User: The target is an IPExxxVDY family protein, with this sequence: MIGKLKQRSIEKIYNKTIDKKVNKNHNLNKVQKVLILLDNESLENVMIANLVNVLSFKKESIDVLVYKEFLKKEDISPLFFTKKDIGLNASLKSDNLKNFVRNDYDLLINYIKTPNLYTNMITLLSKANLKAGFADIDDRLYDIVVADEGLNEAVLNKELKKYLTILNKI

The starting nanobody, numbered sequentially along its chain, is: QVQLVESGGGLVQAGGSLRLSCAASGSALRKYAIGWYRQAPGKQRELVAAILLRATTFYADSVKGRFTLSRDNAKNTVYLQMNSLKPEDTAVYYCNVIASSDYWGQGTQVTVSS

The two are predicted to dock like this:
């Protein structure tokens, strides 16, 4: 009962917010602060290294959030979030999650391959100036989408490099 | 596959205005990030303005504050409103999908006389 009520309330906020025009932005600055969303913590080091090498980002300028469907008791990391961190009416229950969502990132990259309402809601709520992700999940979330049947992160980063170069953001 | 056609160029005096159109067919324009580019004789083609999927806009420093992009989904058209035109804005203007196409249309000539 409460799980369904929570989910419906979040869906309402999502649908109400998703079509809202957020920014008309003449962003002058190069991308410096980056947030990446992952669904597997083992990808963290590889993805940071790829972003440093391919897009010339500084390692210390990349923040990581990892979605976990389920936390084991030994899973203690400030990088993790679950559906339990998002409450009724899309309220954020974690101070750490609030900080990531409300921080002024230049770019959010969503690498999550199996999206859900909660991961989409975090992407929507993020204040990042540019948002990029895989096509055909919910394209309305993103400024830049990359189509790839394999949902390959390297393909996403390669295509993202083209966009950011053209837009003089890197 | 989307097809893009530029129009609206012409001759105008410095300080004048023009509105360029990028009309799309074959697919819905809102699915694509669209850039306006320009190429003056003897120079490389450069991005002037872009509109992304969430209607986030980008402008080159040289046109900031003078040019405005908009998208009309009902007409499947992107517009570049160019105000306070300068002789330096003289070029052939092209629209294209960002990051995915080597194909370029004929463009539309903009000539700004002093």
């Amino acid at each position: 009962m409460i799980g369904k009520l929570k989910q419906r309330s979040i869906e309402k906020i999502y649908n109400k917010t998703i079509d809202k025009k957020v920014n008309k932005n003449h962003n002058l600055n190069k991308v410096q602060k980056v947030l990446i969303l992952l669904d597997n913590e083992s990808l963290e080091n590889v993805m940071i290294a790829n972003l440093v090498n391919v897009l010339s980002f500084k390692k210390e300028s990349i923040d990581v959030l990892v979605y976990k469907e389920f936390l084991k008791k030994e899973d203690i990391s400030p990088l993790f979030f679950t559906k339990k961190d998002i409450g009724l009416n899309a309220s954020l229950k974690s101070d750490n999650l609030k900080n990531f969502v409300r921080n002024d990132y230049d770019l959010l990259i969503n690498y999550i391959k199996t999206p859900n309402l909660y991961t989409n809601m975090i992407t929507l709520l993020s204040k990042a100036n540019l948002k990029a992700g895989f096509a055909d999940i919910d394209d309305r979330l993103y400024d830049i989408v990359v189509a790839d049947e394999g949902l390959n992160e390297a393909v996403l980063n390669k295509e993202l490099k083209k966009y950011l170069t053209i837009l003089n953001k890197i | 596959q989307v097809q893009l056609v530029e129009s609206g160029g012409g001759l105008v005096q410095a300080g004048g205005s023009l509105r360029l159109s990028c009309a799309a067919s074959g697919s819905a324009l809102r699915k694509y990030a669209i850039g306006w580019y320009r190429q003056a004789p003897g120079k490389q083609r450069e991005l002037v303005a872009a509109i992304l999927l969430r209607a986030t806009t980008f402008y080159a420093d040289s046109v900031k504050g003078r040019f405005t992009l908009s998208r009309d989904n009902a007409k499947n058209t992107v517009y570049l409103q160019m105000n306070s035109l300068k002789p330096e804005d003289t070029a052939v203007y092209y629209c294209n999908v960002i990051a995915s196409s080597d194909y370029w249309g004929q463009g539309t000539q903009v000539t700004v006389s002093s």

Model: All structures and binding changes discussed here are computed predictions, unconfirmed by measurement.

User: What does changing the binder's alanine 99 to serine do?

Model: The variant ranks lower than the starting design, which remains the reference. Ala99, in CDR3, rests against the target's helical residues Lys162 and Tyr163, whereas serine only grazes them. A polar hydroxyl probably suits this surface less than a plain methyl group.

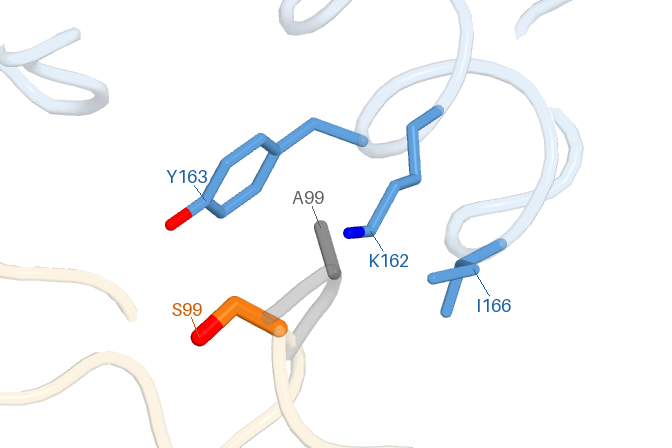
Alanine 99 to serine beside target Lys162, Tyr163 and Ile166, with the old side chain gray, the new one orange and target residues blue. In every panel, a dashed line is a polar contact in that particular model; the discussion ignores those that don't recur across predictions.

User: And leucine 53 to lysine, in CDR2?

Model: Predicted binding is greatly reduced. Leu53 forms a backbone-to-backbone hydrogen bond with the target's Asp143 and lies against that residue and Val145. The lysine variant cannot be placed reliably, so its contacts are unknown, but a charge may fit poorly beside the nonpolar valine.

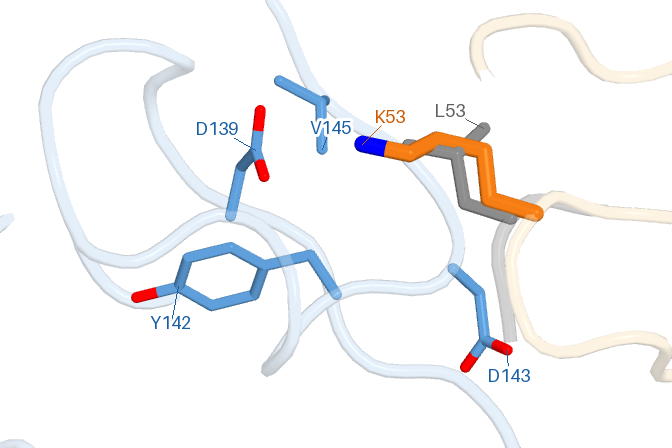
Leucine 53 to lysine, with target Asp139, Tyr142, Asp143 and Val145.

User: What about its neighbour, leucine 52 to serine?

Model: This ranks far lower, with no dependable binding arrangement. Leu52 sits against the target's Asp143 and Leu167, and a small polar side chain presumably cannot replace that leucine-to-leucine packing.

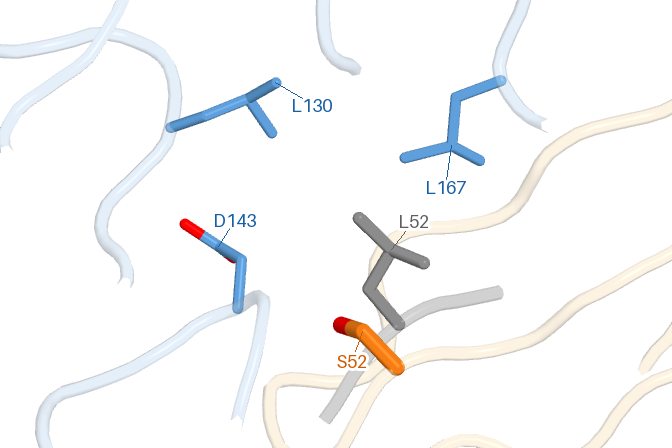
Leucine 52 to serine, with target Leu130, Asp143 and Leu167.

User: How does leucine 53 to glutamate fare?

Model: The predicted effect is strongly negative. The binder shifts: Glu53 leaves the target's Asp143 and Val145 and hydrogen-bonds to Tyr163, while the binder's Arg54 loses its salt bridge to Asp143. New contacts, from binder Leu52 to Tyr163 and binder Phe58 to Leu28, apparently do not compensate. With both charges faring badly, position 53 seems to prefer a nonpolar residue.

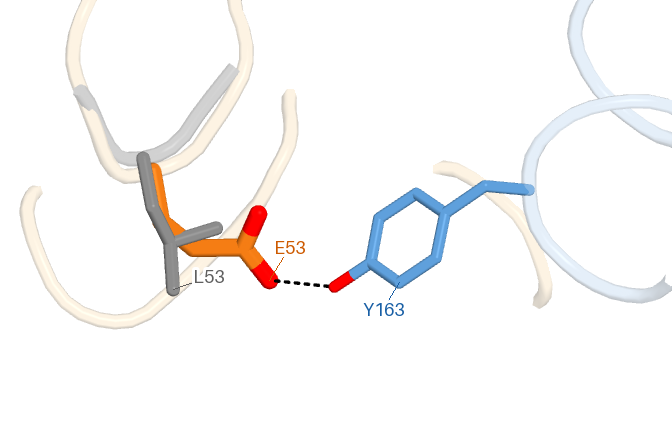
Leucine 53 to glutamate near target Tyr163, with the old binder laid onto the new pose.

User: Suppose tyrosine 59 to histidine is combined with isoleucine 98 to phenylalanine?

Model: The pair is predicted to impair binding. In CDR2, Tyr59 leans on the target's His26, while histidine only brushes Asn25 and Asn27. In CDR3, Phe98 keeps isoleucine's contacts with target Tyr163 and Ile166 and adds Leu167, but the binder's Leu52 loses hold of that same leucine. The ring may be crowding Leu52, though either edit could be responsible.

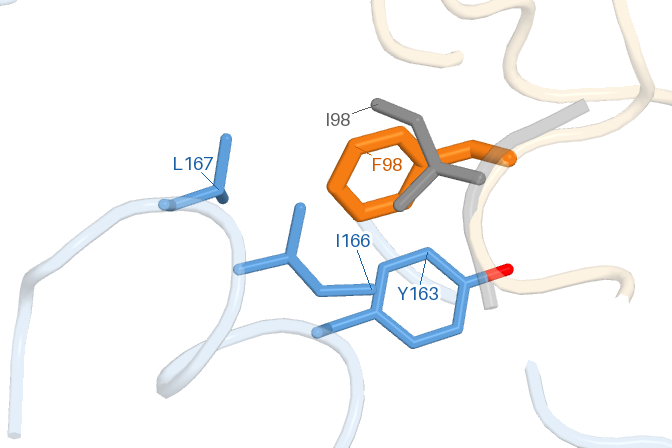
Isoleucine 98 to phenylalanine, with target Tyr163, Ile166 and Leu167.

User: What of threonine 56 to glycine together with alanine 99 to serine?

Model: That variant ranks much lower, and its position on the target is uncertain. Glycine removes the CDR2 side chain that hydrogen-bonds to the target's Asp143, while serine replaces the alanine beside Lys162 and Tyr163. Serine alone costs less, suggesting that losing Thr56 adds to the damage, although that edit is not tested separately.

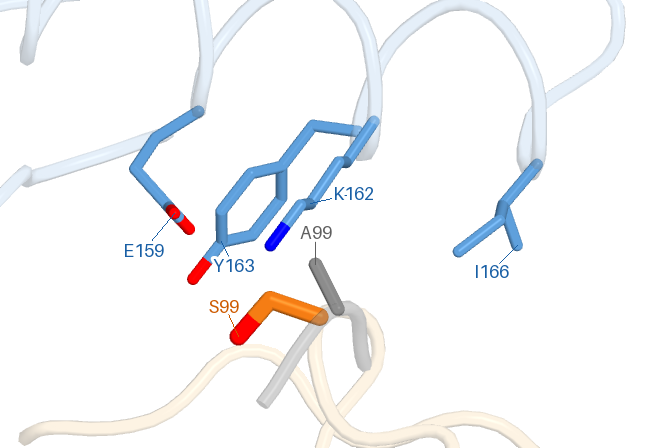
Alanine 99 to serine, with target Glu159, Lys162, Tyr163 and Ile166.

User: Does threonine 57 to valine matter?

Model: Predicted binding is essentially unchanged, and the reference stays. Thr57, in CDR2, skims the target's loop at Lys24, Asn25 and His26, and the similarly shaped valine skims the last two. The hydroxyl seems to contribute little.

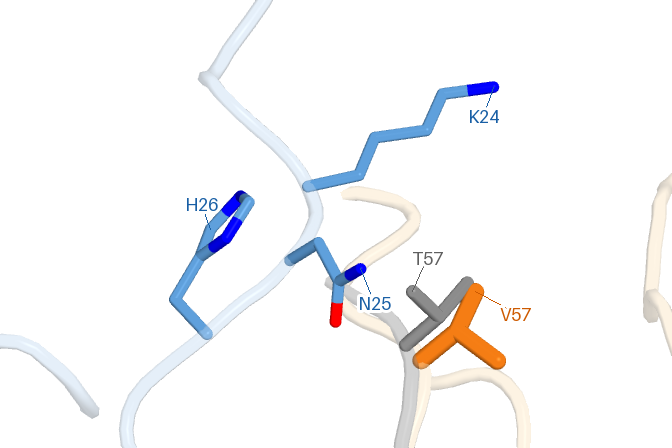
Threonine 57 to valine, with target Lys24, Asn25 and His26.

User: And leucine 52 to arginine?

Model: It is predicted to impair binding severely, and no trustworthy pose emerges. Arginine could in principle pair with the target's Asp143, but it gives up leucine's nonpolar fit against Leu167. Taken with serine, this suggests that the site needs a hydrophobic side chain.

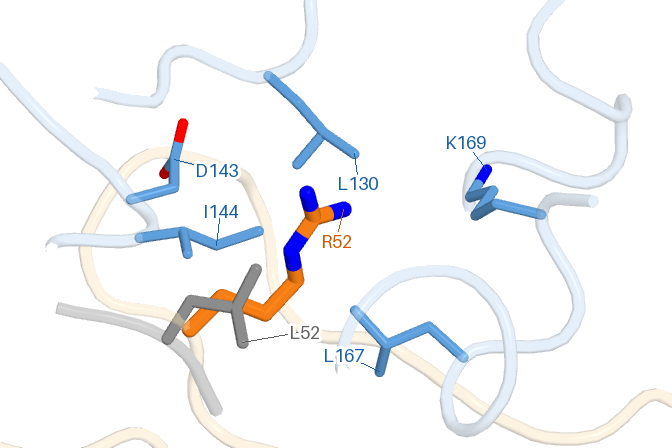
Leucine 52 to arginine, laid onto the earlier design's pose, with target Leu130, Asp143, Ile144, Leu167 and Lys169.

User: What happens with alanine 55 to aspartate?

Model: The variant ranks higher and becomes the reference. Ala55, in CDR2, only just reaches the target's Asn23, and aspartate has no consistent partner, so the contacts do not explain the gain. Attraction to the nearby Lys21 of the target is one possibility.

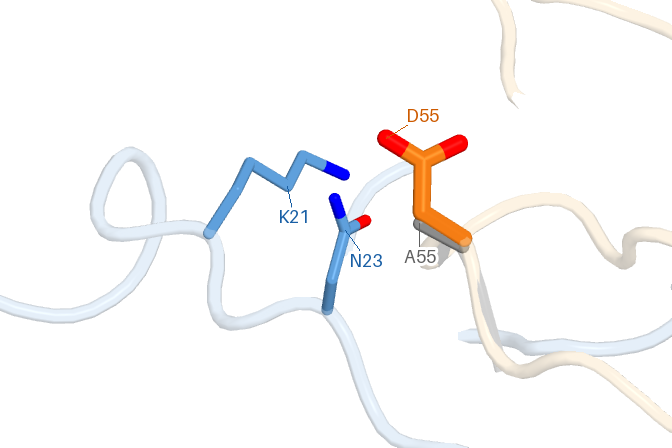
Alanine 55 to aspartate, with target Lys21 and Asn23.

User: With Asp55 in place, what does alanine 99 to glycine do?

Model: Predicted binding is reduced. Alanine's packing against target Lys162 and Tyr163 gives way to faint contact with Lys162 and Ile166. As with serine, losing the simple methyl side chain appears to loosen the fit.

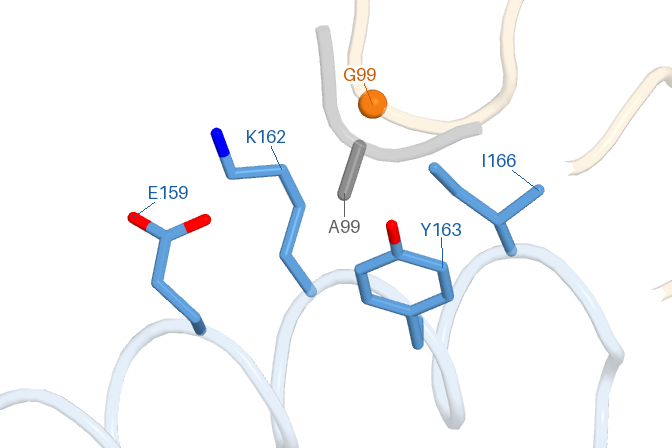
Alanine 99 to glycine, with target Glu159, Lys162, Tyr163 and Ile166.

User: How about leucine 53 to tyrosine with phenylalanine 58 to serine?

Model: Together they rank far lower. Tyr53 keeps the backbone bond to the target's Asp143 and the contact with Val145, and adds a hydrogen bond to Asp139. In CDR2 of this reference, Phe58 lies against target Leu130, Leu167 and Lys169, while serine makes only glancing contact with His26, Leu167 and Lys169. That lost packing may outweigh the new bond, but the two edits cannot be separated.

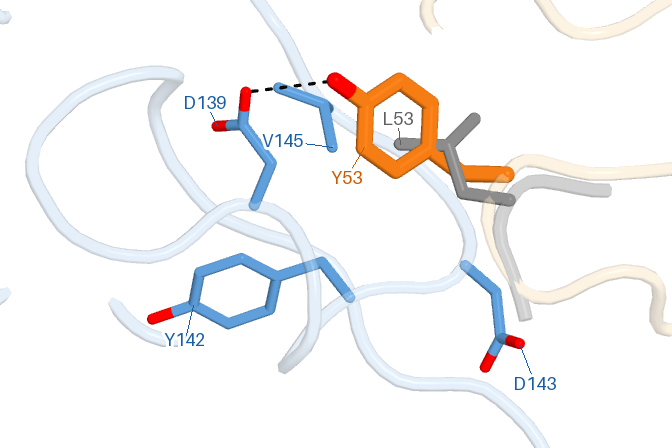
Leucine 53 to tyrosine, with target Asp139, Tyr142, Asp143 and Val145.

User: And arginine 54 to tyrosine?

Model: The predicted effect is very negative, and the complex can no longer be modelled with confidence. Arg54, in CDR2, rests on the target's Tyr142 and forms a salt bridge with Asp143. Neutral tyrosine cannot make that bridge, which probably matters more than relieving any repulsion from the target's nearby Lys131.

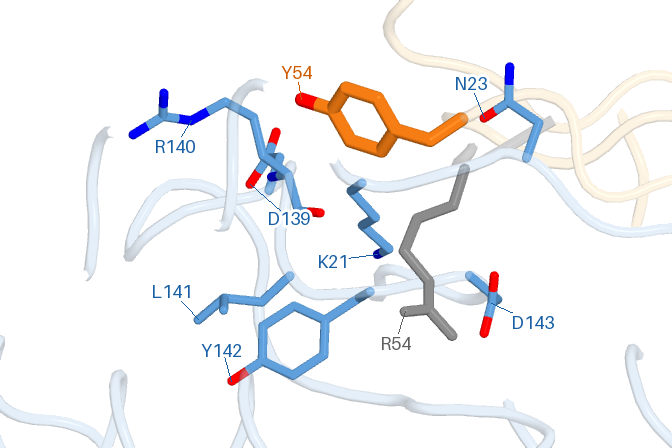
Arginine 54 to tyrosine, with target Lys21, Asn23 and Asp139 through Asp143.

User: What does phenylalanine 58 to threonine give?

Model: Predicted binding is improved, and this variant is the new reference. Threonine gives up the ring's contacts with target Leu130 and Leu167, but touches Leu28 and Lys169 and hydrogen-bonds to the lysine. The binder's Thr56 also reaches Leu28, although its framework Leu47 loses target Ile166. Threonine offers both a hydroxyl and a methyl group, which may let it engage where serine, in the paired variant, hardly does.

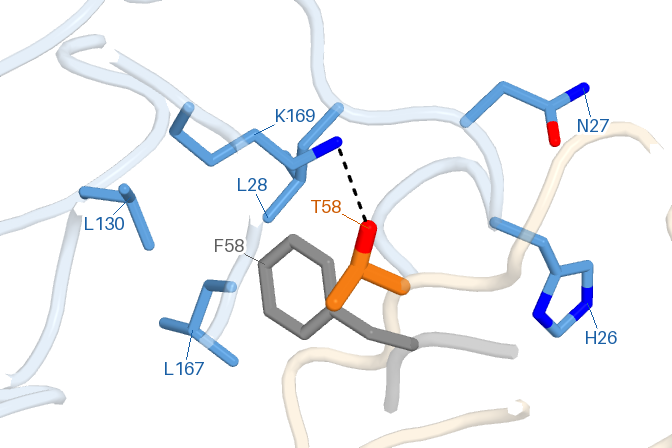
Phenylalanine 58 to threonine, with target His26, Asn27, Leu28, Leu130, Leu167 and Lys169.

User: On this reference, what is the effect of alanine 99 to glycine?

Model: It ranks lower here too. Alanine sits against the target's Tyr163, whereas glycine merely brushes Lys162 and Ile166. The same result in two backgrounds supports a role for that methyl group.

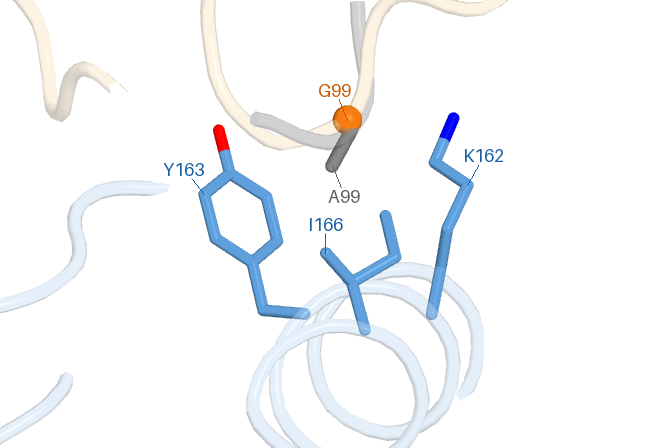
Alanine 99 to glycine, with target Lys162, Tyr163 and Ile166.

User: What about leucine 29 to valine with alanine 33 to isoleucine, both in CDR1?

Model: The pair is predicted to improve binding, and both edits are kept. Neither residue at position 29 makes lasting contact with the target. Ala33 scarcely reaches target Tyr163, but isoleucine nestles against both Tyr163 and Ile144, and the binder's Leu53 now meets Ile144 as well. Fuller hydrophobic packing is a plausible cause, though no variant isolates either edit.

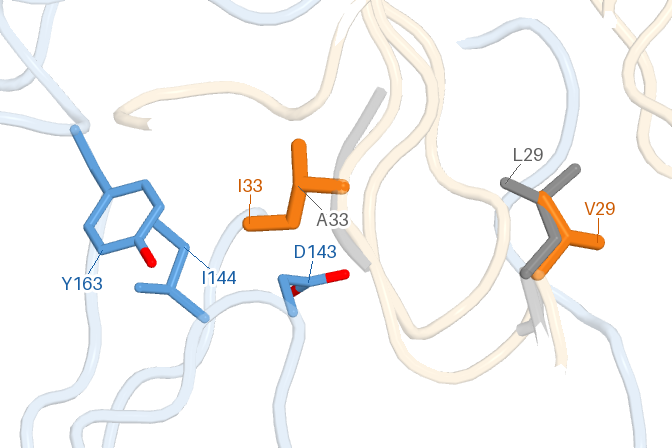
Alanine 33 to isoleucine and leucine 29 to valine, with target Asp143, Ile144 and Tyr163.

User: Which design is best overall?

Model: That last variant, carrying Val29, Ile33, Asp55 and Thr58, ranks far higher than the start, and its interface is predicted with confidence. Its sequence is: QVQLVESGGGLVQAGGSLRLSCAASGSAVRKYIIGWYRQAPGKQRELVAAILLRDTTTYADSVKGRFTLSRDNAKNTVYLQMNSLKPEDTAVYYCNVIASSDYWGQGTQVTVSS

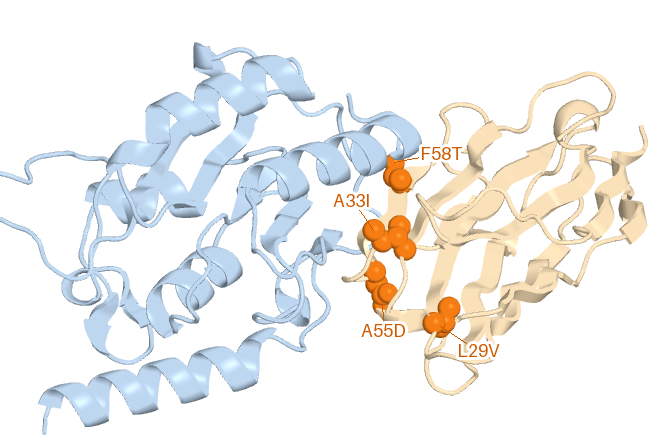
The whole final complex, with the target pale blue, the binder pale orange and side chains that differ from the start as orange spheres.

User: So what does this target want from a binder?

Model: The predictions favor a CDR2 anchored on the target's Asp143, through the backbone of Leu53, a salt bridge from Arg54 and a hydrogen bond from Thr56. Beside that anchor, they favor nonpolar side chains: the binder's Ile33, Leu47, Leu52, Leu53, Ile98 and Ala99 together cover target Ile144, Val145, Tyr163, Ile166 and Leu167.

At the edges, they favor threonine at binder position 58, hydrogen-bonded to target Lys169, and aspartate at 55, which forms a salt bridge with target Lys21 in the final model. Position 57 accepts threonine or valine.

The predictions argue against charge at binder positions 52 and 53, serine at 52, tyrosine in place of Arg54, and serine or glycine at 99. Glycine at 56 and phenylalanine at 98 are also suspect, though each appears only alongside another edit.